Interviewer: What is the most distinctive residue at this site?

Designer: An arginine on one of the target's strands, a positive charge beside a largely hydrophobic patch.

Interviewer: The target is an acetyltransferase (GNAT) domain-containing protein from Hyphomicrobiales: MTTPKIEPPCPIAAAHDRTPFGCGNPVLDDWLKQRALSSEGRSARTYVLCSGETVIGYYCLATGAEKRVGMPKKIRQGNPDPVPLIIIGRLAVDSRFHGQGLGAALLKDALTRAAAASEIVGARAVLVHAIDDKAVAFYAKAQFVEFPGGSRTMFLPIETLLAAISKE

The starting design is a 78-residue minibinder: MSVSEQLEELKREVIRFYYDFRRKGFEITASFIRELRSHAKRFRRLYREAGEKDERVLREILFYFFKILDGIKDGPRQ

The two are predicted to dock like this:
């Protein structure tokens, strides 16, 4: 059995087939199918991982800011208020393709784009909201650190990201 | 001009800058780099002064910076 080659993540386009996508979370499935393309230019930028033309994973990048006072010291020191951030708003892999490292590949691509953006626009960290403890563990392996209080809001300081990229 | 008005002006300039970049086939020149850095510097300054009412325009400007960065990374191939 052959599977079409998996291409690197690229910006979402109308030609991408989102219909069969299912990651096990209907909120994430429905957003990709119904909202992602129409959200381009408004709230988020969506990047898709495809096998052929079929979407098998995606993430979205957005921007935001958070009050300095609520952040850990290593983000706050020397940074403006509010602190500019890059947010990975969503990241999902089709259930049929779990267990193949595709989530990590998507995250690596997202962080590469975030690093480039940070050098231009002055973002100080990447922020995610992990949906459950499994997601917390996933992001923690990439050096994201949870905010105090168990909210599953996690951050990766840009300096940590840049250091990791330069070792590769 | 107010911070909000300056942000709307910057938004228009960054959008125009992106479409000029696209129209020229994503050509990267010294003047392109200087202009990009100038827009980024102005954005960082205004971001520090922006309030909650400016959140939408800030997101719009950053979205176009992402489109510019995508063009730098992928060029005319994409």
């Amino acid at each position: 059995m052959t599977t079409p080659k998996i291409e690197p993540p690229c910006p979402i386009a109308a030609a991408h087939d989102r219909t069969p996508f299912g990651c096990g979370n209907p909120v994430l499935d429905d957003w990709l199918k119904q909202r992602a393309l129409s959200s381009e230019g408004r709230s988020a930028r969506t990047y898709v991982l495809c096998s052929g033309e079929t979407v098998i994973g995606y993430y979205c990048l957005a921007t935001g800011a958070e009050k300095r006072v609520g952040m850990p010291k290593k983000i706050r020191q020397g940074n403006p208020d509010p602190v500019p951030l890059i947010i990975i708003g969503r990241l999902a892999v089709d259930s049929r393709f779990h267990g193949q490292g595709l989530g990590a590949a998507l995250l690596k691509d997202a962080l590469t784009r975030a690093a480039a953006a940070s050098e231009i626009v002055g973002a100080r960290a990447v922020l995610v909201h992990a949906i459950d403890d499994k997601a917390v563990a996933f992001y923690a392996k990439a050096q994201f650190v949870e905010f105090p209080g168990g909210s599953r809001t996690m951050f990766l300081p840009i300096e940590t990201l840049l250091a990791a990229i330069s070792k590769e | 001009m107010s911070v909000s008005e300056q942000l709307e002006e910057l938004k228009r300039e960054v959008i125009r800058f992106y479409y000029d970049f696209r129209r020229k086939g994503f050509e990267i020149t010294a003047s392109f780099i200087r202009e990009l850095r100038s827009h980024a510097k102005r954005f960082r300054r205004l971001y520090r002064e922006a309030g909650e009412k400016d959140e939408r325009v800030l997101r719009e400007i950053l979205f176009y910076f992402f489109k510019i960065l995508d063009g730098i990374k992928d060029g005319p191939r994409q």

How do they meet?

Designer: All structures and outcomes here are computed, not measured. The binder's second helix lies against target Ile120 and Val121, while its third reaches that arginine, Arg45. Each mutant is compared with the parent, the best design so far.

Interviewer: In the model, does F43I/F63K tighten or loosen the complex?

Designer: It loosens it, with no reliable pose, so the parent stays. Binder Phe43 rested on target Val121, and binder Phe63 on target Glu40, Gly41 and Arg45. Lysine might be repelled by Arg45, but either change could be responsible.

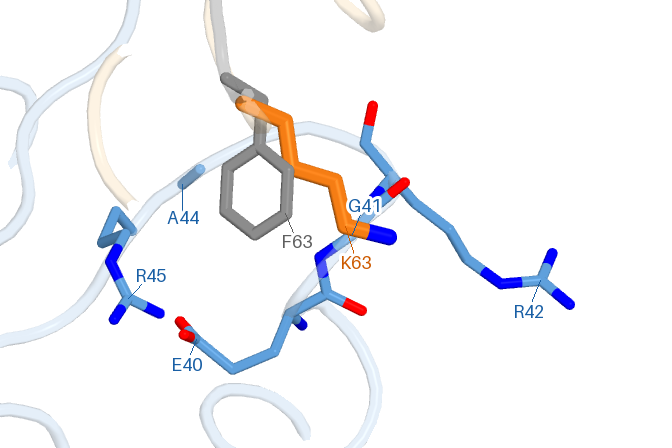
F63K on the parent's pose near target Glu40 and Arg45, with the old side chain gray, the new one orange and target residues blue. These views use one predicted model apiece and draw its polar contacts as dashes; the description keeps to bonds found in a majority of the models.

Interviewer: What is the impact of R59Q/L62F on binding strength?

Designer: Predicted strength increases, making this the new parent. In the third helix, Arg59 only grazed target Thr63, whereas Gln59 hydrogen-bonds to its backbone. Phe62 keeps leucine's contacts with target Thr63 and Val121 and adds Ala62 and Ile86, plausibly filling the patch better. The two share the credit.

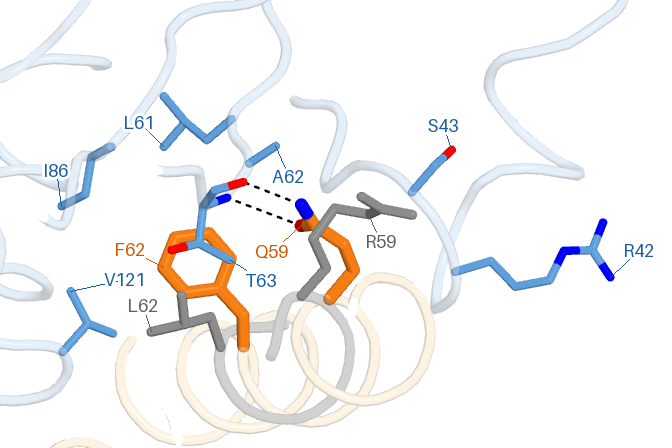
R59Q/L62F with target Ala62, Thr63, Ile86 and Val121.

Interviewer: Would L69E/D70A leave binding unaffected?

Designer: No, predicted binding drops sharply, with no dependable pose, and both changes are discarded. Binder Leu69 covered target Ala116, Ala117 and Ile120, a poor setting for a charge. Binder Asp70 formed salt bridges to target Arg45 and Arg113 and a hydrogen bond to target Tyr47, which alanine's side chain cannot make.

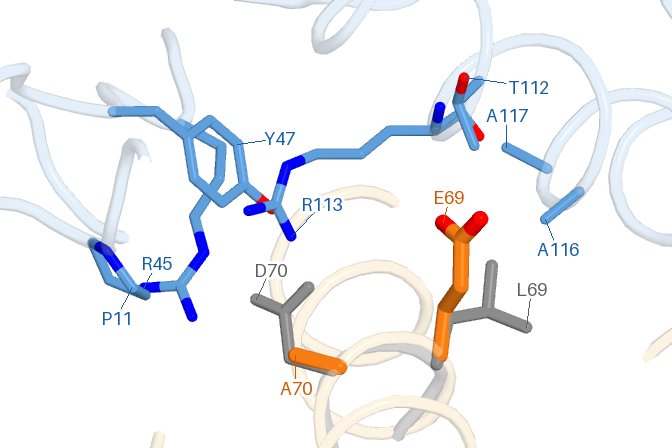
L69E/D70A on the parent's pose, near target Arg45, Tyr47, Arg113 and Ala117.

Interviewer: Would Y47F/F63Y make the binder worse or better?

Designer: Better, by prediction, and both carry forward. Binder residue 47, in the second helix, gives up hydrogen bonds to target Thr63 and Gly64 but packs against Ala65 and Pro84. Binder Tyr63 retains its packing and adds hydrogen bonds to target Glu40 and Arg45. A hydroxyl may be more useful among those charges.

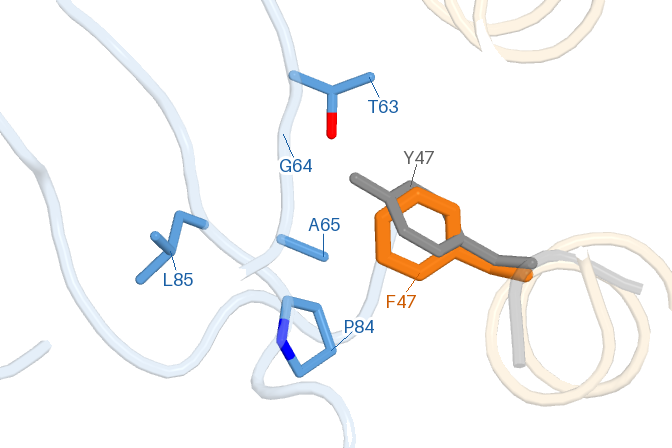
Y47F with target Thr63, Gly64, Ala65 and Pro84.

Interviewer: Is L58H/F62Q predicted to strengthen or weaken binding?

Designer: Neither, and the parent stays. Binder Leu58 only brushed target Thr63, but Phe62 was well packed, and neither replacement holds a lasting contact. The binder adopts a different pose, so the tie says little about Phe62 in the original one.

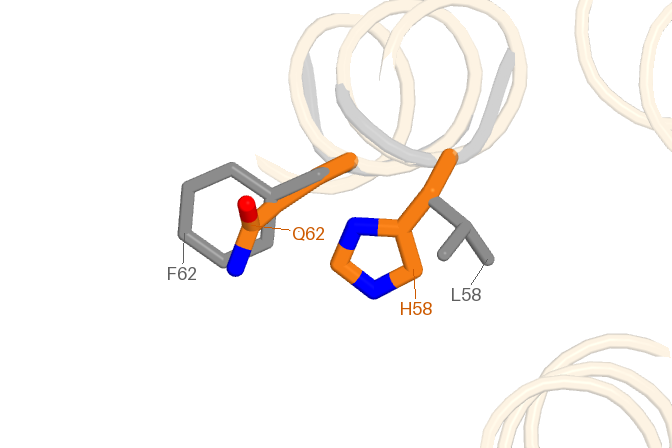
L58H/F62Q with the parent laid onto the new pose, where no target residue is near enough to draw.

Interviewer: Does F43Y/F47I tighten or loosen the modelled complex?

Designer: It loosens it, so neither is kept. Binder Tyr43 still meets target Val121, but Ile47 holds only Pro84, losing Ala65. Binder Arg44 also loses its hydrogen bond to target Glu119 and its packing against Ile120. Isoleucine may lack the ring's reach.

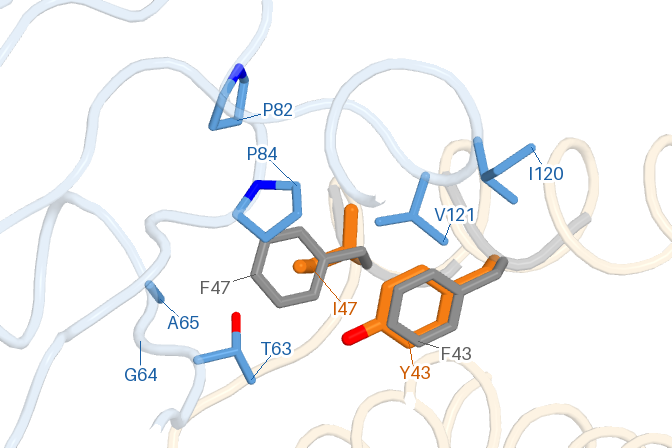
F43Y/F47I with target Ala65, Pro84 and Val121.

Interviewer: How does D70Y affect binding strength?

Designer: Predicted strength falls steeply, and the parent stands. Both salt bridges and the hydrogen bond to target Tyr47 vanish, the new tyrosine finds no stable partner, and the pose changes. This single change suggests that a small acid between the target's arginines anchors the binder.

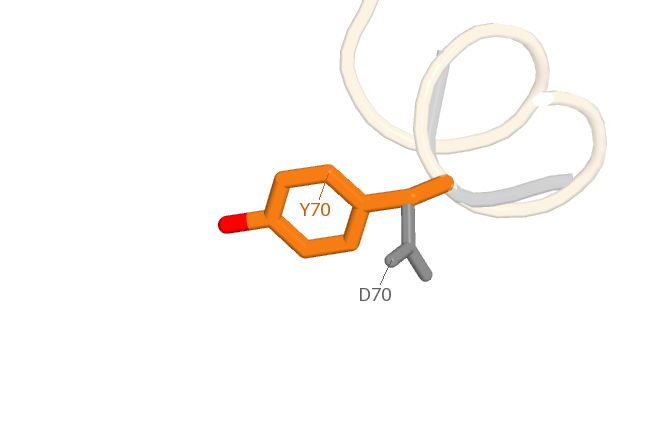
D70Y with the parent laid onto the new pose, where no target residue is close enough to show.

Interviewer: Is binding unaffected by A40Y/Q59I?

Designer: No, it is predicted to drop heavily, with no trustworthy pose, so the mutant is set aside. Binder Ala40 sat against target Ile120, where tyrosine may not fit, and isoleucine cannot make Gln59's side-chain hydrogen bond to target Thr63. Either could explain it.

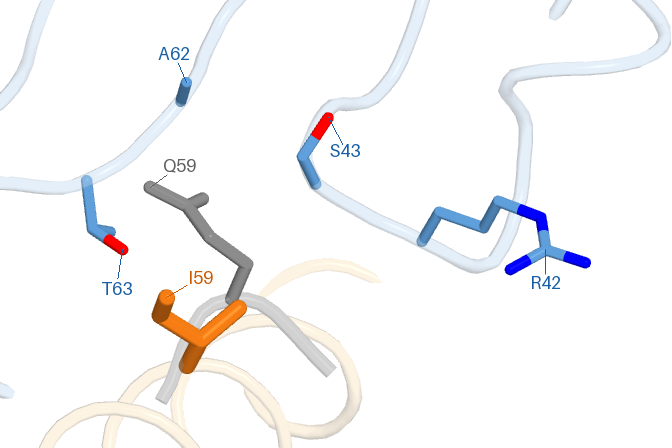
Q59I with target Arg42, Ser43, Ala62 and Thr63.

Interviewer: Would F66L be worse or better?

Designer: Far better in the model, and it becomes the parent. In the third helix, Phe66 touched target Arg45, Leu61, Arg113 and Ala117; leucine keeps only the first two. Losing contacts doesn't explain the gain, though the ring may have been too bulky for the helix to settle.

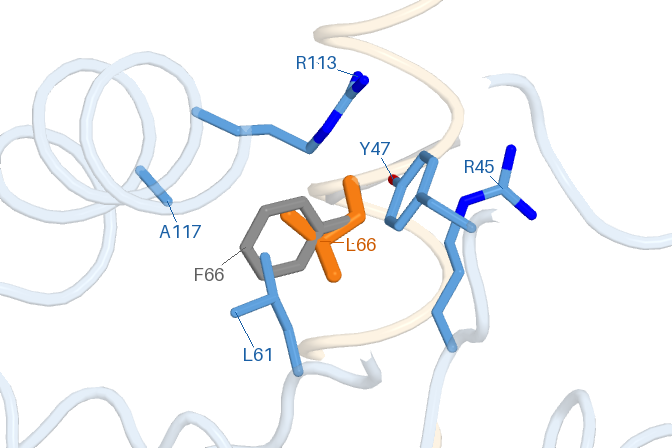
F66L with target Arg45, Leu61, Arg113 and Ala117.

Interviewer: Should R44W/R56W strengthen or weaken binding?

Designer: It is predicted to weaken it greatly, and we keep the parent. Binder Trp44 still meets target Val121 and Gly122 but loses arginine's hydrogen bonds to the backbone of Glu119 and Ile120, at a helix end. Binder Trp56 removes a like charge near target Arg42, yet makes little contact. The lost bonds are a plausible cause, though not an isolated one.

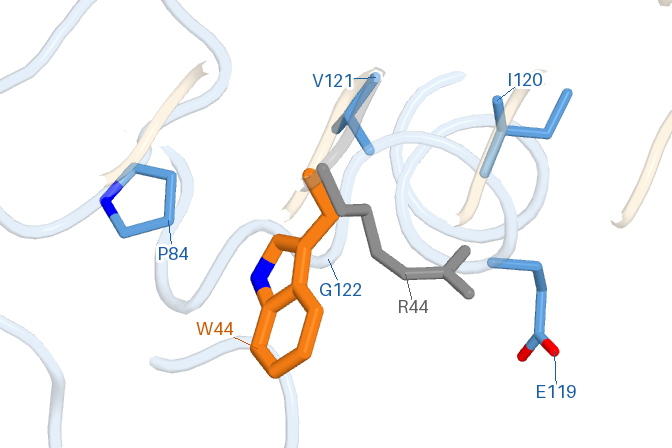
R44W with target Glu119, Ile120, Val121 and Gly122.

Interviewer: Does F43L/K73R tighten or loosen the complex?

Designer: Neither in the model, so the parent remains. Binder Leu43 still covers target Val121. Binder Arg73 gains a salt bridge to target Asp109 but stays near positive Arg113, and binder Leu69 slips off target Ile120. These effects may cancel.

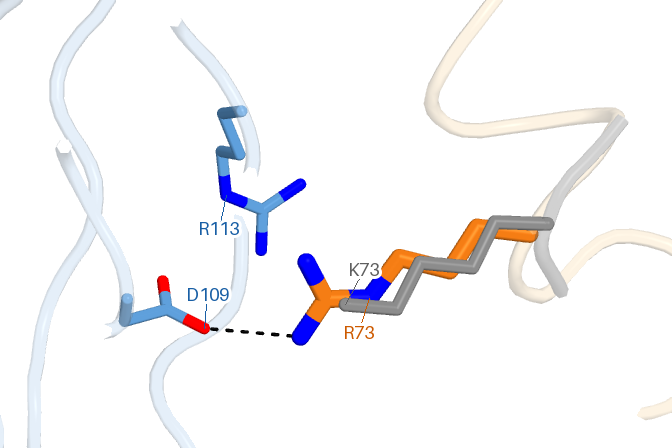
K73R with target Asp109 and Arg113.

Interviewer: What does E60Q do to binding strength?

Designer: Predicted strength is essentially unaffected, and it isn't kept. Binder Glu60 skimmed target Gly41 and Arg42; glutamine packs against Arg42, and binder Arg56 no longer sits near that charge. This loop contact seems to matter little.

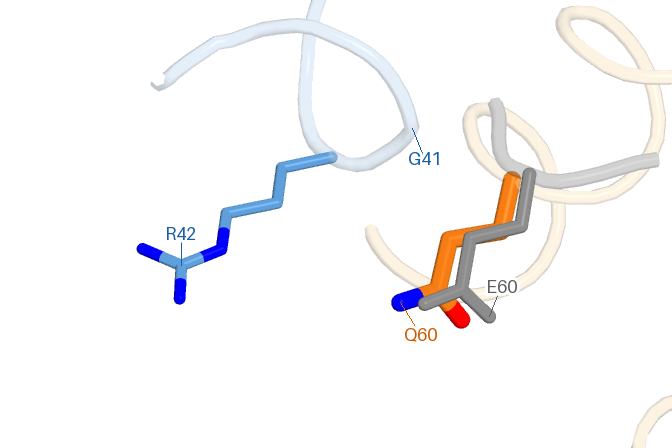
E60Q with target Gly41 and Arg42.

Interviewer: Would D74Y leave binding as it is?

Designer: Yes, by prediction, so the parent is unchanged. Binder Asp74 had no consistent partner, and tyrosine only grazes target Asp109 and Arg113, though binder Lys73 is no longer near Arg113. The position appears peripheral.

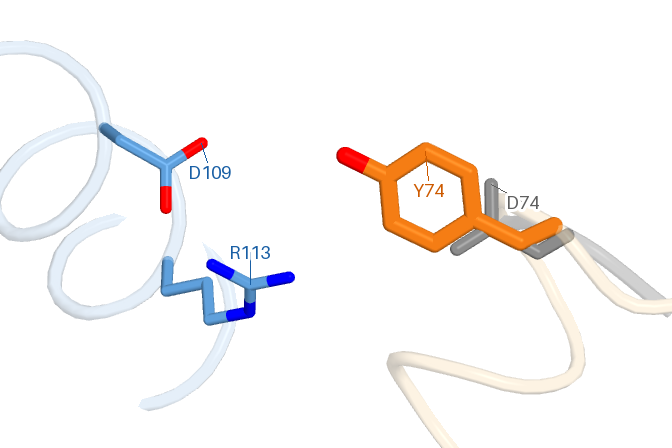
D74Y with target Asp109 and Arg113.

Interviewer: Would A40G/E55M make things worse or better?

Designer: Better in the prediction, giving a new parent. Binder Gly40 eases off target Ile120, while Met55 packs against target Gly64, where glutamate had no lasting contact. Binder Glu60 gains target Arg42, and binder Leu69 loses Ile120. Methionine may extend the interface, but glycine could also contribute.

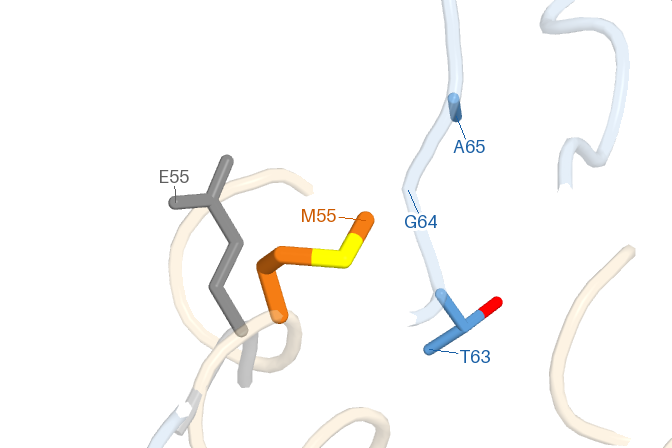
E55M with target Thr63, Gly64 and Ala65.

Interviewer: Is F43Y/R44S expected to strengthen or weaken binding?

Designer: Neither, and the parent is retained. Binder Tyr43 stays on target Val121. Binder Ser44 trades arginine's packing and its hydrogen bond to Ile120 for a bond to Val121's backbone, suggesting that a small donor can serve here too.

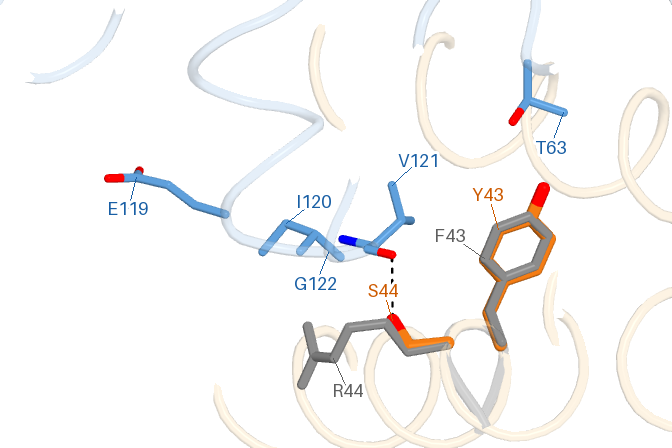
F43Y/R44S with target Ile120, Val121 and Gly122.

Interviewer: Which design is best overall?

Designer: The one carrying A40G/Y47F/E55M/R59Q/L62F/F63Y/F66L. It is predicted to bind far better than the start, with a confidently modelled interface: MSVSEQLEELKREVIRFYYDFRRKGFEITASFIRELRSHGKRFRRLFREAGEKDMRVLQEIFYYFLKILDGIKDGPRQ

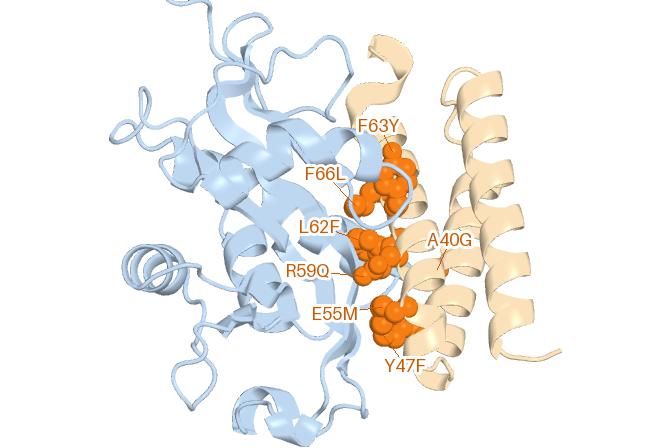
The final complex, with the target pale blue, the binder pale orange and side chains that differ from the start as orange spheres.

Interviewer: What does this target want from a binder?

Designer: The predictions favor an acid at binder position 70, bridging target Arg45 and Arg113, and leucine over phenylalanine at 66. Around these they favor hydrophobic side chains: binder Phe62 on target Ile86 and Val121, Phe47 on Ala65 and Pro84, Met55 on Gly64, and Leu69 on Ala117. They also favor hydrogen bonds from binder Gln59 to target Thr63, from Tyr63 to Glu40 and Arg45, and from position 44 to the backbone around Ile120. Binder positions 43, 60, 73 and 74 look more forgiving.

The clearest thing to avoid is losing Asp70. With less certainty, since they came in paired changes, the predictions also disfavor large rings at binder positions 40 and 44, isoleucine at 47 or 59, lysine at 63 and an acid at 69.